Mutating a minibinder against 5-formyltetrahydrofolate cyclo-ligase

The target was 5-formyltetrahydrofolate cyclo-ligase from Gammaproteobacteria.

Target sequence: MRLFRCARRVAFYIANDGEMDLSALLCRALRYGKRCYLPVLRQNRLAFAPYRSGDRLSPNRFGIPEPVLPKNGWSQAARLDLILIPLVAFDARGNRLGMGAGFYDRTLGFLNLRRYWRRPRLIGVAYDFQRVAEITPAPWDVPLDAVVTEASVYRA

Starting binder: MSFKEELRELLKDQPNYKEILELLEEVLSPPIRKVAIKMFRKIAKKQGNFDISSFYESAKKFKKTNLKIFLKEDD

Folding the sequences together gives this model.
């Protein structure tokens, strides 16, 4: 996938509650020399902490592992090339249902104001059975550029 | 509550729900069942129904998960 191969600064997620596991892909991305990031919860939004092989993780208030790093080393979403996003359901148009707290939509809402130069790119990662025919987006939802499953790529 | 009990409540109005539940329990591992339940609840709440036949066909084809598609040269 060119979008993944060409991305230099890539955010991953740590799988929770049976989400598609990214650990093998993250390991390869690190070996390829990509700058990899993991989400860190800040109040009602996300920041992105650099992650390297062997970095220590500690659970946040939702039990989701986060890097244990100084906050001044964190990046905002706008500085990344690509963000891999977990989801509950998706459609072929790039609409998704998230886990419920809205952290990604609040963090990425600035993309809805950009007519051109949409960066970072957003790829949902899911099992193929999480595909539905149609999801009606809310006005504040941020659409995906693509969804990748174990079986297919669905480009918006 | 068990995966089968949770799905029974979500699927009780569907014909053949017992057969569907048995197959889904056979093909989905326990962690992945959590994702399926979450999906069904959110779709039912938002849209009032879901396409169980499409889900069943996708679940039937479910195999070892890997993301090799990210690594392919051709898109």
């Amino acid at each position: 996938m060119r979008l993944f191969r060409c991305a230099r600064r890539v955010a991953f997620y740590i799988a929770n509650d049976g989400e598609m596991d990214l650990s093998a892909l993250l390991c390869r991305a690190l070996r390829y020399g990509k700058r990899c990031y993991l989400p860190v919860l800040r109040q009602n939004r996300l920041a992105f902490a650099p992650y390297r092989s062997g970095d220590r993780l500690s659970p946040n208030r939702f039990g989701i592992p986060e890097p244990v790093l100084p906050k001044n080393g964190w990046s905002q979403a706008a500085r990344l090339d690509l963000i891999l996003i977990p989801l509950v359901a998706f459609d072929a148009r790039g609409n998704r249902l998230g886990m419920g707290a809205g952290f990604y939509d609040r963090t990425l809402g600035f993309l809805n104001l950009r007519r051109y130069w949409r960066r970072p790119r957003l790829i949902g990662v899911a099992y193929d059975f999480q595909r539905v025919a149609e999801i009606t987006p809310a006005p504040w939802d941020v659409p995906l550029d693509a969804v990748v499953t174990e079986a297919s790529v669905y480009r918006a | 509550m068990s995966f089968k009990e949770e799905l029974r409540e979500l699927l009780k109005d569907q014909p053949n729900y017992k057969e569907i539940l048995e197959l889904l329990e056979e093909v989905l591992s326990p962690p992945i069942r959590k994702v399926a339940i979450k999906m069904f609840r959110k779709i039912a709440k938002k849209q009032g129904n879901f396409d169980i036949s499409s889900f069943y066909e996708s679940a039937k084809k479910f195999k070892k998960t890997n993301l090799k598609i990210f690594l392919k040269e051709d898109d």

All structures and effects on binding described here were computed, not measured.

The first mutant, S58→R, was predicted to be tolerated, with no clear gain. On binder helix 4, serine had rested against target F129. Arginine kept that contact and hydrogen-bonded to the target backbone at D128 and R131, but brought its positive charge near that of R131, which may have cancelled the benefit. The starting design remained the incumbent, the best so far and the basis for the next mutant.

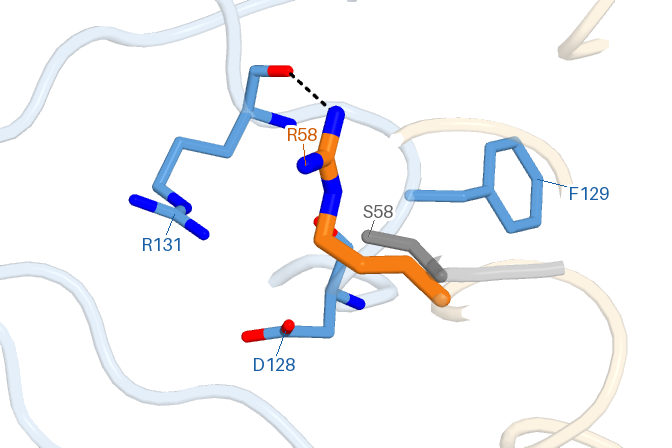
S58→R beside target D128, F129 and R131, with the old side chain gray, the new one orange and target residues blue. Dashes in these pictures mark polar contacts in a single prediction; the discussion ignores those that don't recur across predictions.

With L28→M/I32→F/L71→A/D75→E, the modelled interface deteriorated. M28 and F32 both lay against target F129, but the binder's C-terminal tail loosened. Alanine gave up leucine's contacts with target L25 and R28, and glutamate lost aspartate's salt bridge to target R155 and its hydrogen bonds to the target's N-terminus. These losses were a plausible cause, though no mutation was isolated.

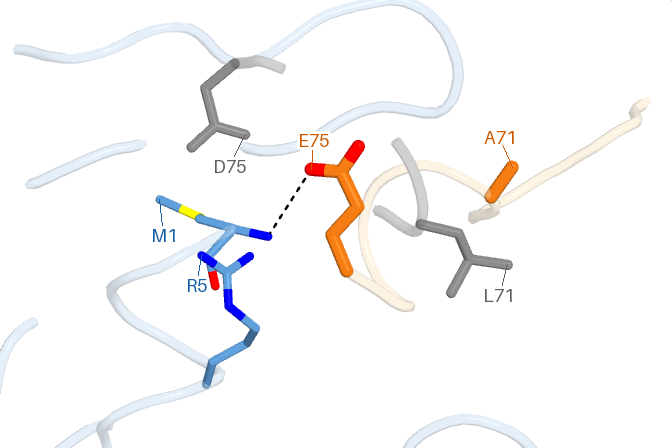
D75→E and L71→A near target M1 and R5, with the old binder overlaid on the new pose.

I32→V/K34→Y/S58→D/F62→N was predicted to be severely damaging, and the binder could no longer be placed reliably. Binder I32 and F62 had both covered target Y127 and F129, with S58 also meeting F129. Smaller or more polar replacements probably left those aromatic rings poorly buried.

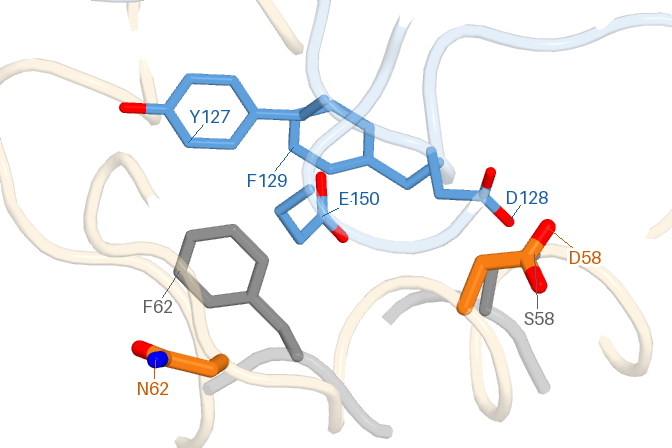
F62→N and S58→D with target Y127, D128, F129 and E150.

The predicted effect of L28→Q/I32→T/N66→Q was strongly negative, again leaving no trustworthy binding geometry. Binder loop residues 28 and 66 had only grazed the target, so suspicion fell on position 32 in helix 3, where threonine put a hydroxyl into a formerly hydrophobic contact.

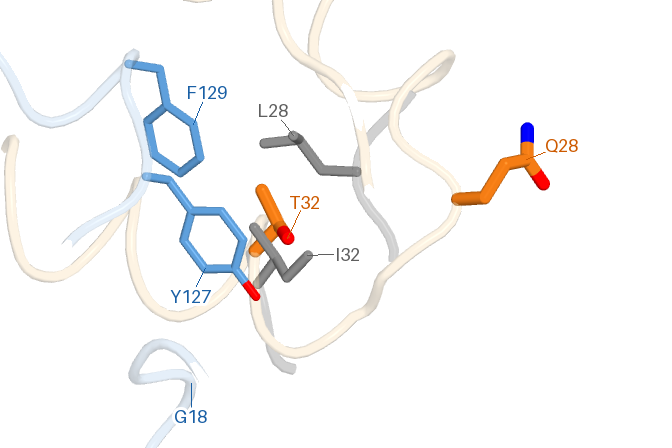
I32→T and L28→Q with target G18, Y127 and F129.

K42→R/I43→V/L71→K improved the modelled interface and became the incumbent. On helix 3, arginine preserved lysine's contact with target V88 and its hydrogen bond to the G98 backbone, while valine kept target V132 but released A89 and L97. In the tail, K71 exchanged contacts with target L25 and R28 for a main-chain hydrogen bond to M1. Binder V35 also gained target F129, and binder K38 traded target V88 for M99. This mixture offered no clear explanation for the gain.

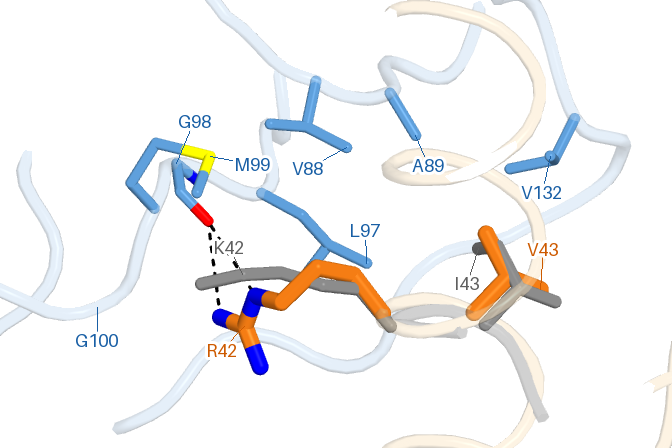
K42→R and I43→V among target V88, A89, L97, G98, M99, G100 and V132.

I32→F/L67→T/K71→Y/D75→E was expected to hurt, and was not kept. The binder shifted on the target. Its loop residue L67 had nestled among target M20, V125, V148 and T149, whereas threonine only brushed E150. Y71 reached target L25 but lost the main-chain bond to M1; F32 kept isoleucine's partners, and position 75 stayed unengaged. Losing leucine's largely hydrophobic contacts may have mattered most.

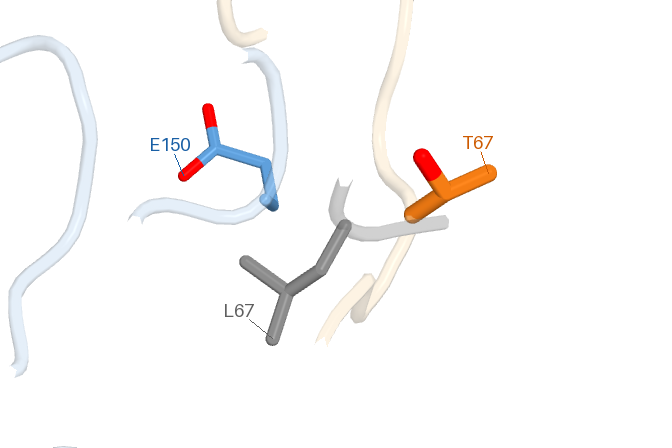
L67→T near target E150, with the old binder overlaid on the new pose.

The single mutation D75→M was predicted to be advantageous and was carried forward. In the incumbent, the terminal aspartate had no lasting partner. Methionine settled against target F4, R28, A29 and Y32, and its backbone hydrogen-bonded to target K34. Aromatic rings, an alanine and the aliphatic stretch of an arginine offer a mostly nonpolar surface, which presumably suited methionine better than a carboxylate.

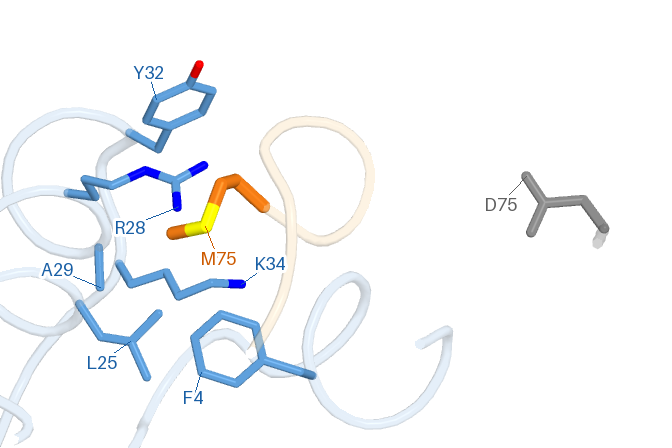
D75→M with target F4, L25, R28, A29, Y32 and K34, the old binder overlaid on the new pose.

Under K12→G/I69→E/F70→Q, the modelled interface deteriorated sharply. Binder position 12 had no stable contact before or after. In the tail, however, I69 had engaged target M20, L25, V125, V148 and T149, and F70 had lain against target M1, F4, L25 and V148. Neither polar replacement held any of these, consistent with the cost of burying a charge or an amide on a greasy surface.

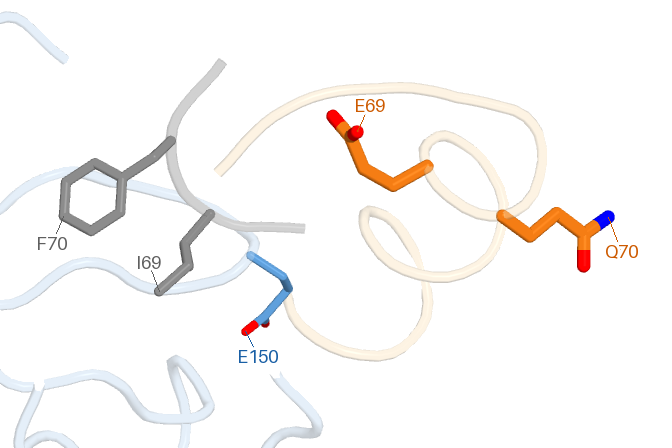
I69→E and F70→Q with target E150, the old binder overlaid on the new pose.

K46→H/S58→H/K71→H/M75→F had a positive predicted effect and took over as incumbent. H58 retained target F129 and hydrogen-bonded to both the backbone and side chain of target R131; being mostly neutral, histidine could plausibly do so without arginine's repulsion. F75 extended methionine's packing to target L25 and K34. H46 reproduced lysine's contact with target L97 and its bond to the T136 backbone, while H71 lost a hydrogen bond to target R28. Positions 58 and 75 looked the likeliest contributors, but their shares could not be separated.

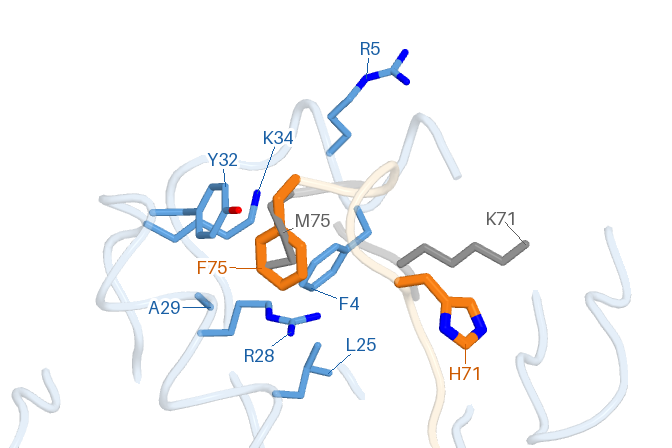
M75→F and K71→H with target F4, R5, L25, R28, A29, Y32 and K34.

On its own, I32→A was predicted to be damaging. Alanine still touched target Y127 and F129, but binder V35 lost target Y127, and binder H58 lost its bond to the target R131 side chain. A methyl group probably filled too little of the space over the two rings.

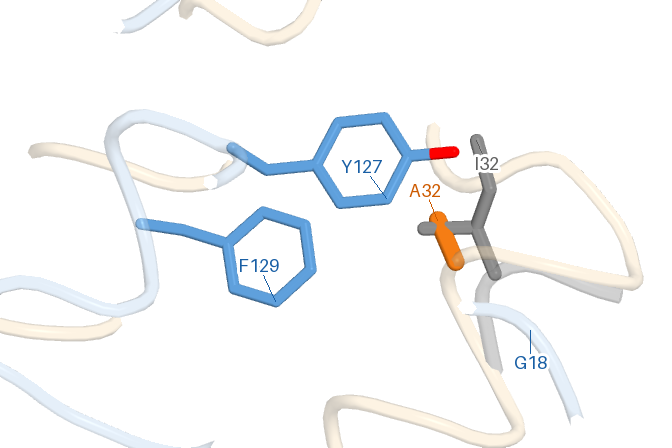
I32→A beside target G18, Y127 and F129.

The mutant L28→M/I32→V/K34→R/A36→M was also expected to hurt. On helix 3, R34 gained a salt bridge to target D17 and M36 reached target F129, while M28 and V32 kept their predecessors' partners. The bond from binder H58 to the target R131 side chain disappeared. The contacts explained this result poorly, although reduced bulk at position 32 may again have contributed.

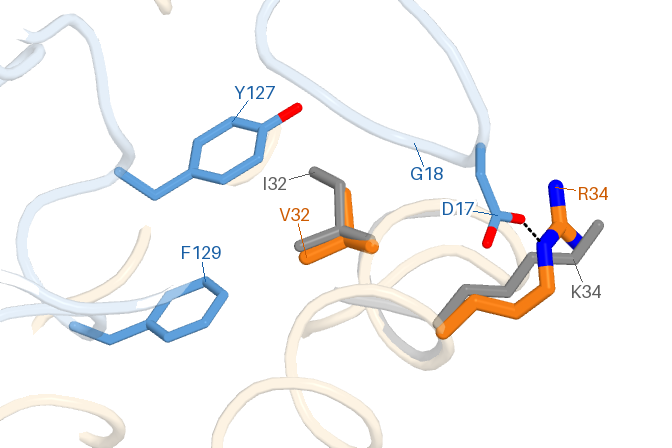
I32→V and K34→R with target D17, G18, Y127 and F129.

For D74→E, the predicted effect was negative. The longer tail residue kept its hydrogen bond to the target M1 backbone and added contact with F4. Elsewhere, binder L67 replaced I69 against target M20, and binder H58 lost its bond to the target R131 side chain. One extra methylene apparently rearranged the tail, though why that was unfavorable remained unclear.

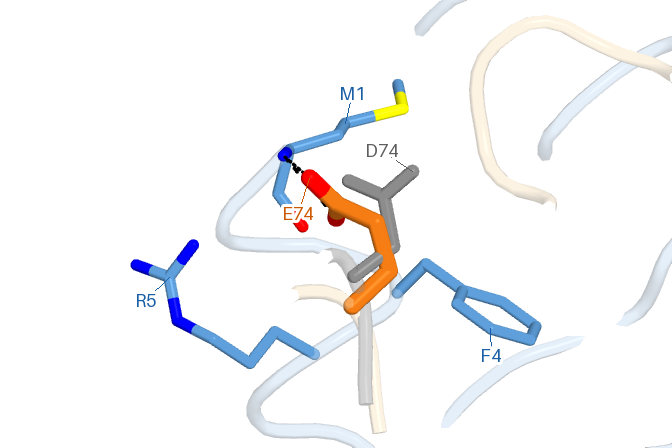
D74→E beside target M1, F4 and R5.

H46→L/Q47→N/A59→Y/F75→L made the modelled interface much worse. Binder H46 and Q47 had tied helix 3 to the target backbone at E134 and T136. Leucine's side chain cannot hydrogen-bond, and asparagine was probably too short to reach. L75 also surrendered target L25 and K34, and binder I32 and V35 came away from target Y127. New contact between binder Y59 and target F129 did not compensate.

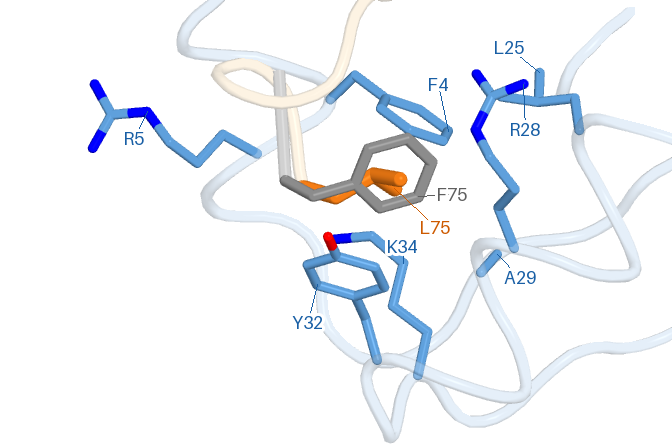
F75→L with target F4, R5, L25, R28, A29, Y32 and K34.

A large negative effect was predicted for R42→D/F50→Y/L67→I/K72→M. Aspartate stayed against target V88 but lost arginine's hydrogen bond to the G98 backbone, and the salt bridge from binder K38 to target D17 broke. I67 disengaged, and binder H58 lost its bonds to target R131. These losses seemingly outweighed the new contacts of Y50 with target V132 and of M72 with target F4 and L25.

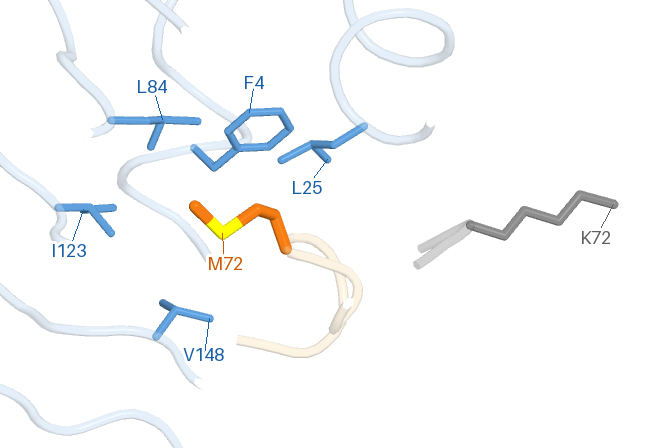
K72→M with target F4, L25, L84, I123 and V148, the old binder overlaid on the new pose.

R42→I/F55→H/K72→E was expected to hurt badly. Isoleucine touched target V88 and L97 but could not bond to the G98 backbone. On helix 4, H55 replaced phenylalanine's packing against target F129 with a hydrogen bond to its backbone and contact with V132. E72 gained a salt bridge to target R28 and a hydrogen bond to Y32. The missing donor at 42 and the reduced aromatic cover at 55 were both credible causes.

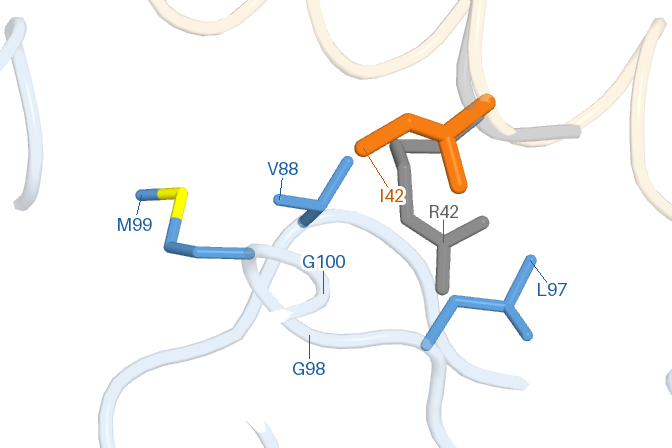
R42→I among target V88, L97, G98, M99 and G100.

The modelled interface deteriorated greatly with V35→A/K38→Q/I69→L/F75→L. On helix 3, A35 lost target Q130, and Q38 reduced the salt bridge with target D17 to a neutral hydrogen bond. In the tail, L69 lost target L22, L25 and V148, and L75 lost target L25, A29 and K34. Several modest changes in size, shape and charge may have added up.

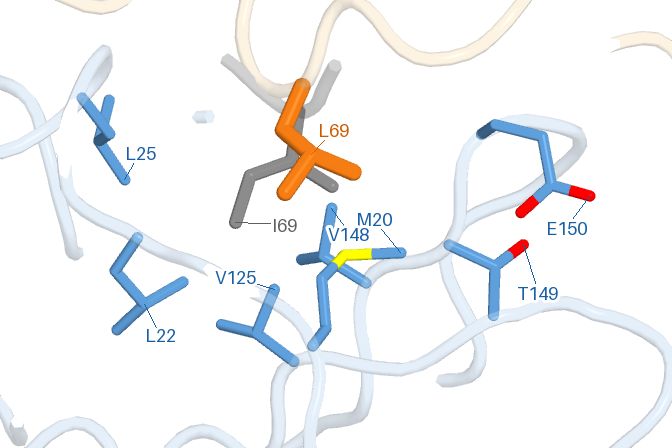
I69→L among target M20, L22, L25, V125, V148, T149 and E150.

V35→M/K61→Y/K72→Q was predicted to be highly damaging. Methionine reached target E19 and V88 but left Y127. Y61 made no lasting contact, and Q72 hydrogen-bonded to target Y32, while binder I69, F70 and F75 each shed some packing. The longer side chain at 35 may have fitted poorly, although disturbance of the tail was also possible.

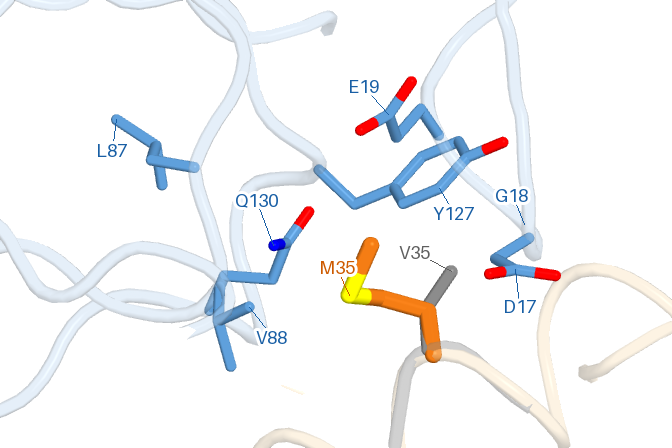
V35→M with target D17, G18, E19, L87, V88, Y127 and Q130.

The best design overall therefore carried K42→R/I43→V/K46→H/S58→H/L71→H/D75→F relative to the start. Its interface was modelled with confidence and was predicted to be far better than the original.

Final binder: MSFKEELRELLKDQPNYKEILELLEEVLSPPIRKVAIKMFRRVAKHQGNFDISSFYEHAKKFKKTNLKIFHKEDF

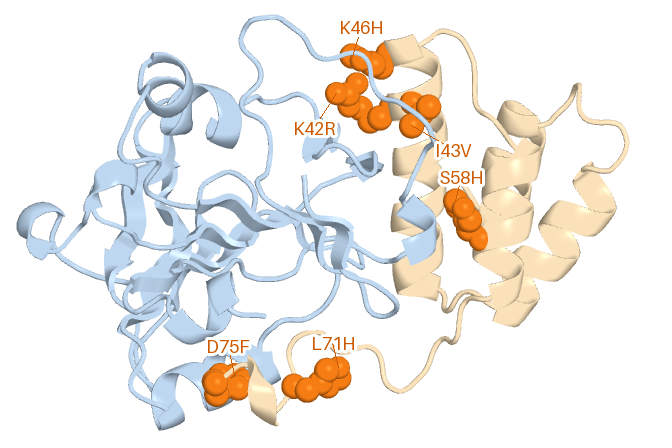
The whole final complex, with the target pale blue, the binder pale orange and side chains that differ from the start shown as orange spheres.

Taken together, the predictions favored hydrophobic cover over two regions of the target. Around target Y127 and F129, this came from binder L28, I32, V35, M39, F55 and F62. Isoleucine was preferred at 32: alanine alone was unfavorable, and every combination containing valine, threonine or phenylalanine there also fell behind. Across target F4, M20, L25, Y32, V125 and V148, the favored tail carried I69, F70 and a large nonpolar residue at 75, methionine or phenylalanine, with aspartate rather than glutamate at 74.

Around these regions, the predictions favored well-placed polar groups on the binder: a positive charge at 38 for target D17, a long donor at 42 for the target G98 backbone, hydrogen-bonding side chains at 46 and 47 for the target backbone at E134 and T136, and histidine at 58 beside target R131. They argued against shrinking the hydrophobic anchors, making them polar or removing those donors, although most of that evidence came from combined mutations. Extra salt bridges from binder positions 34 and 72 were not enough to rescue the modelled interfaces that contained them.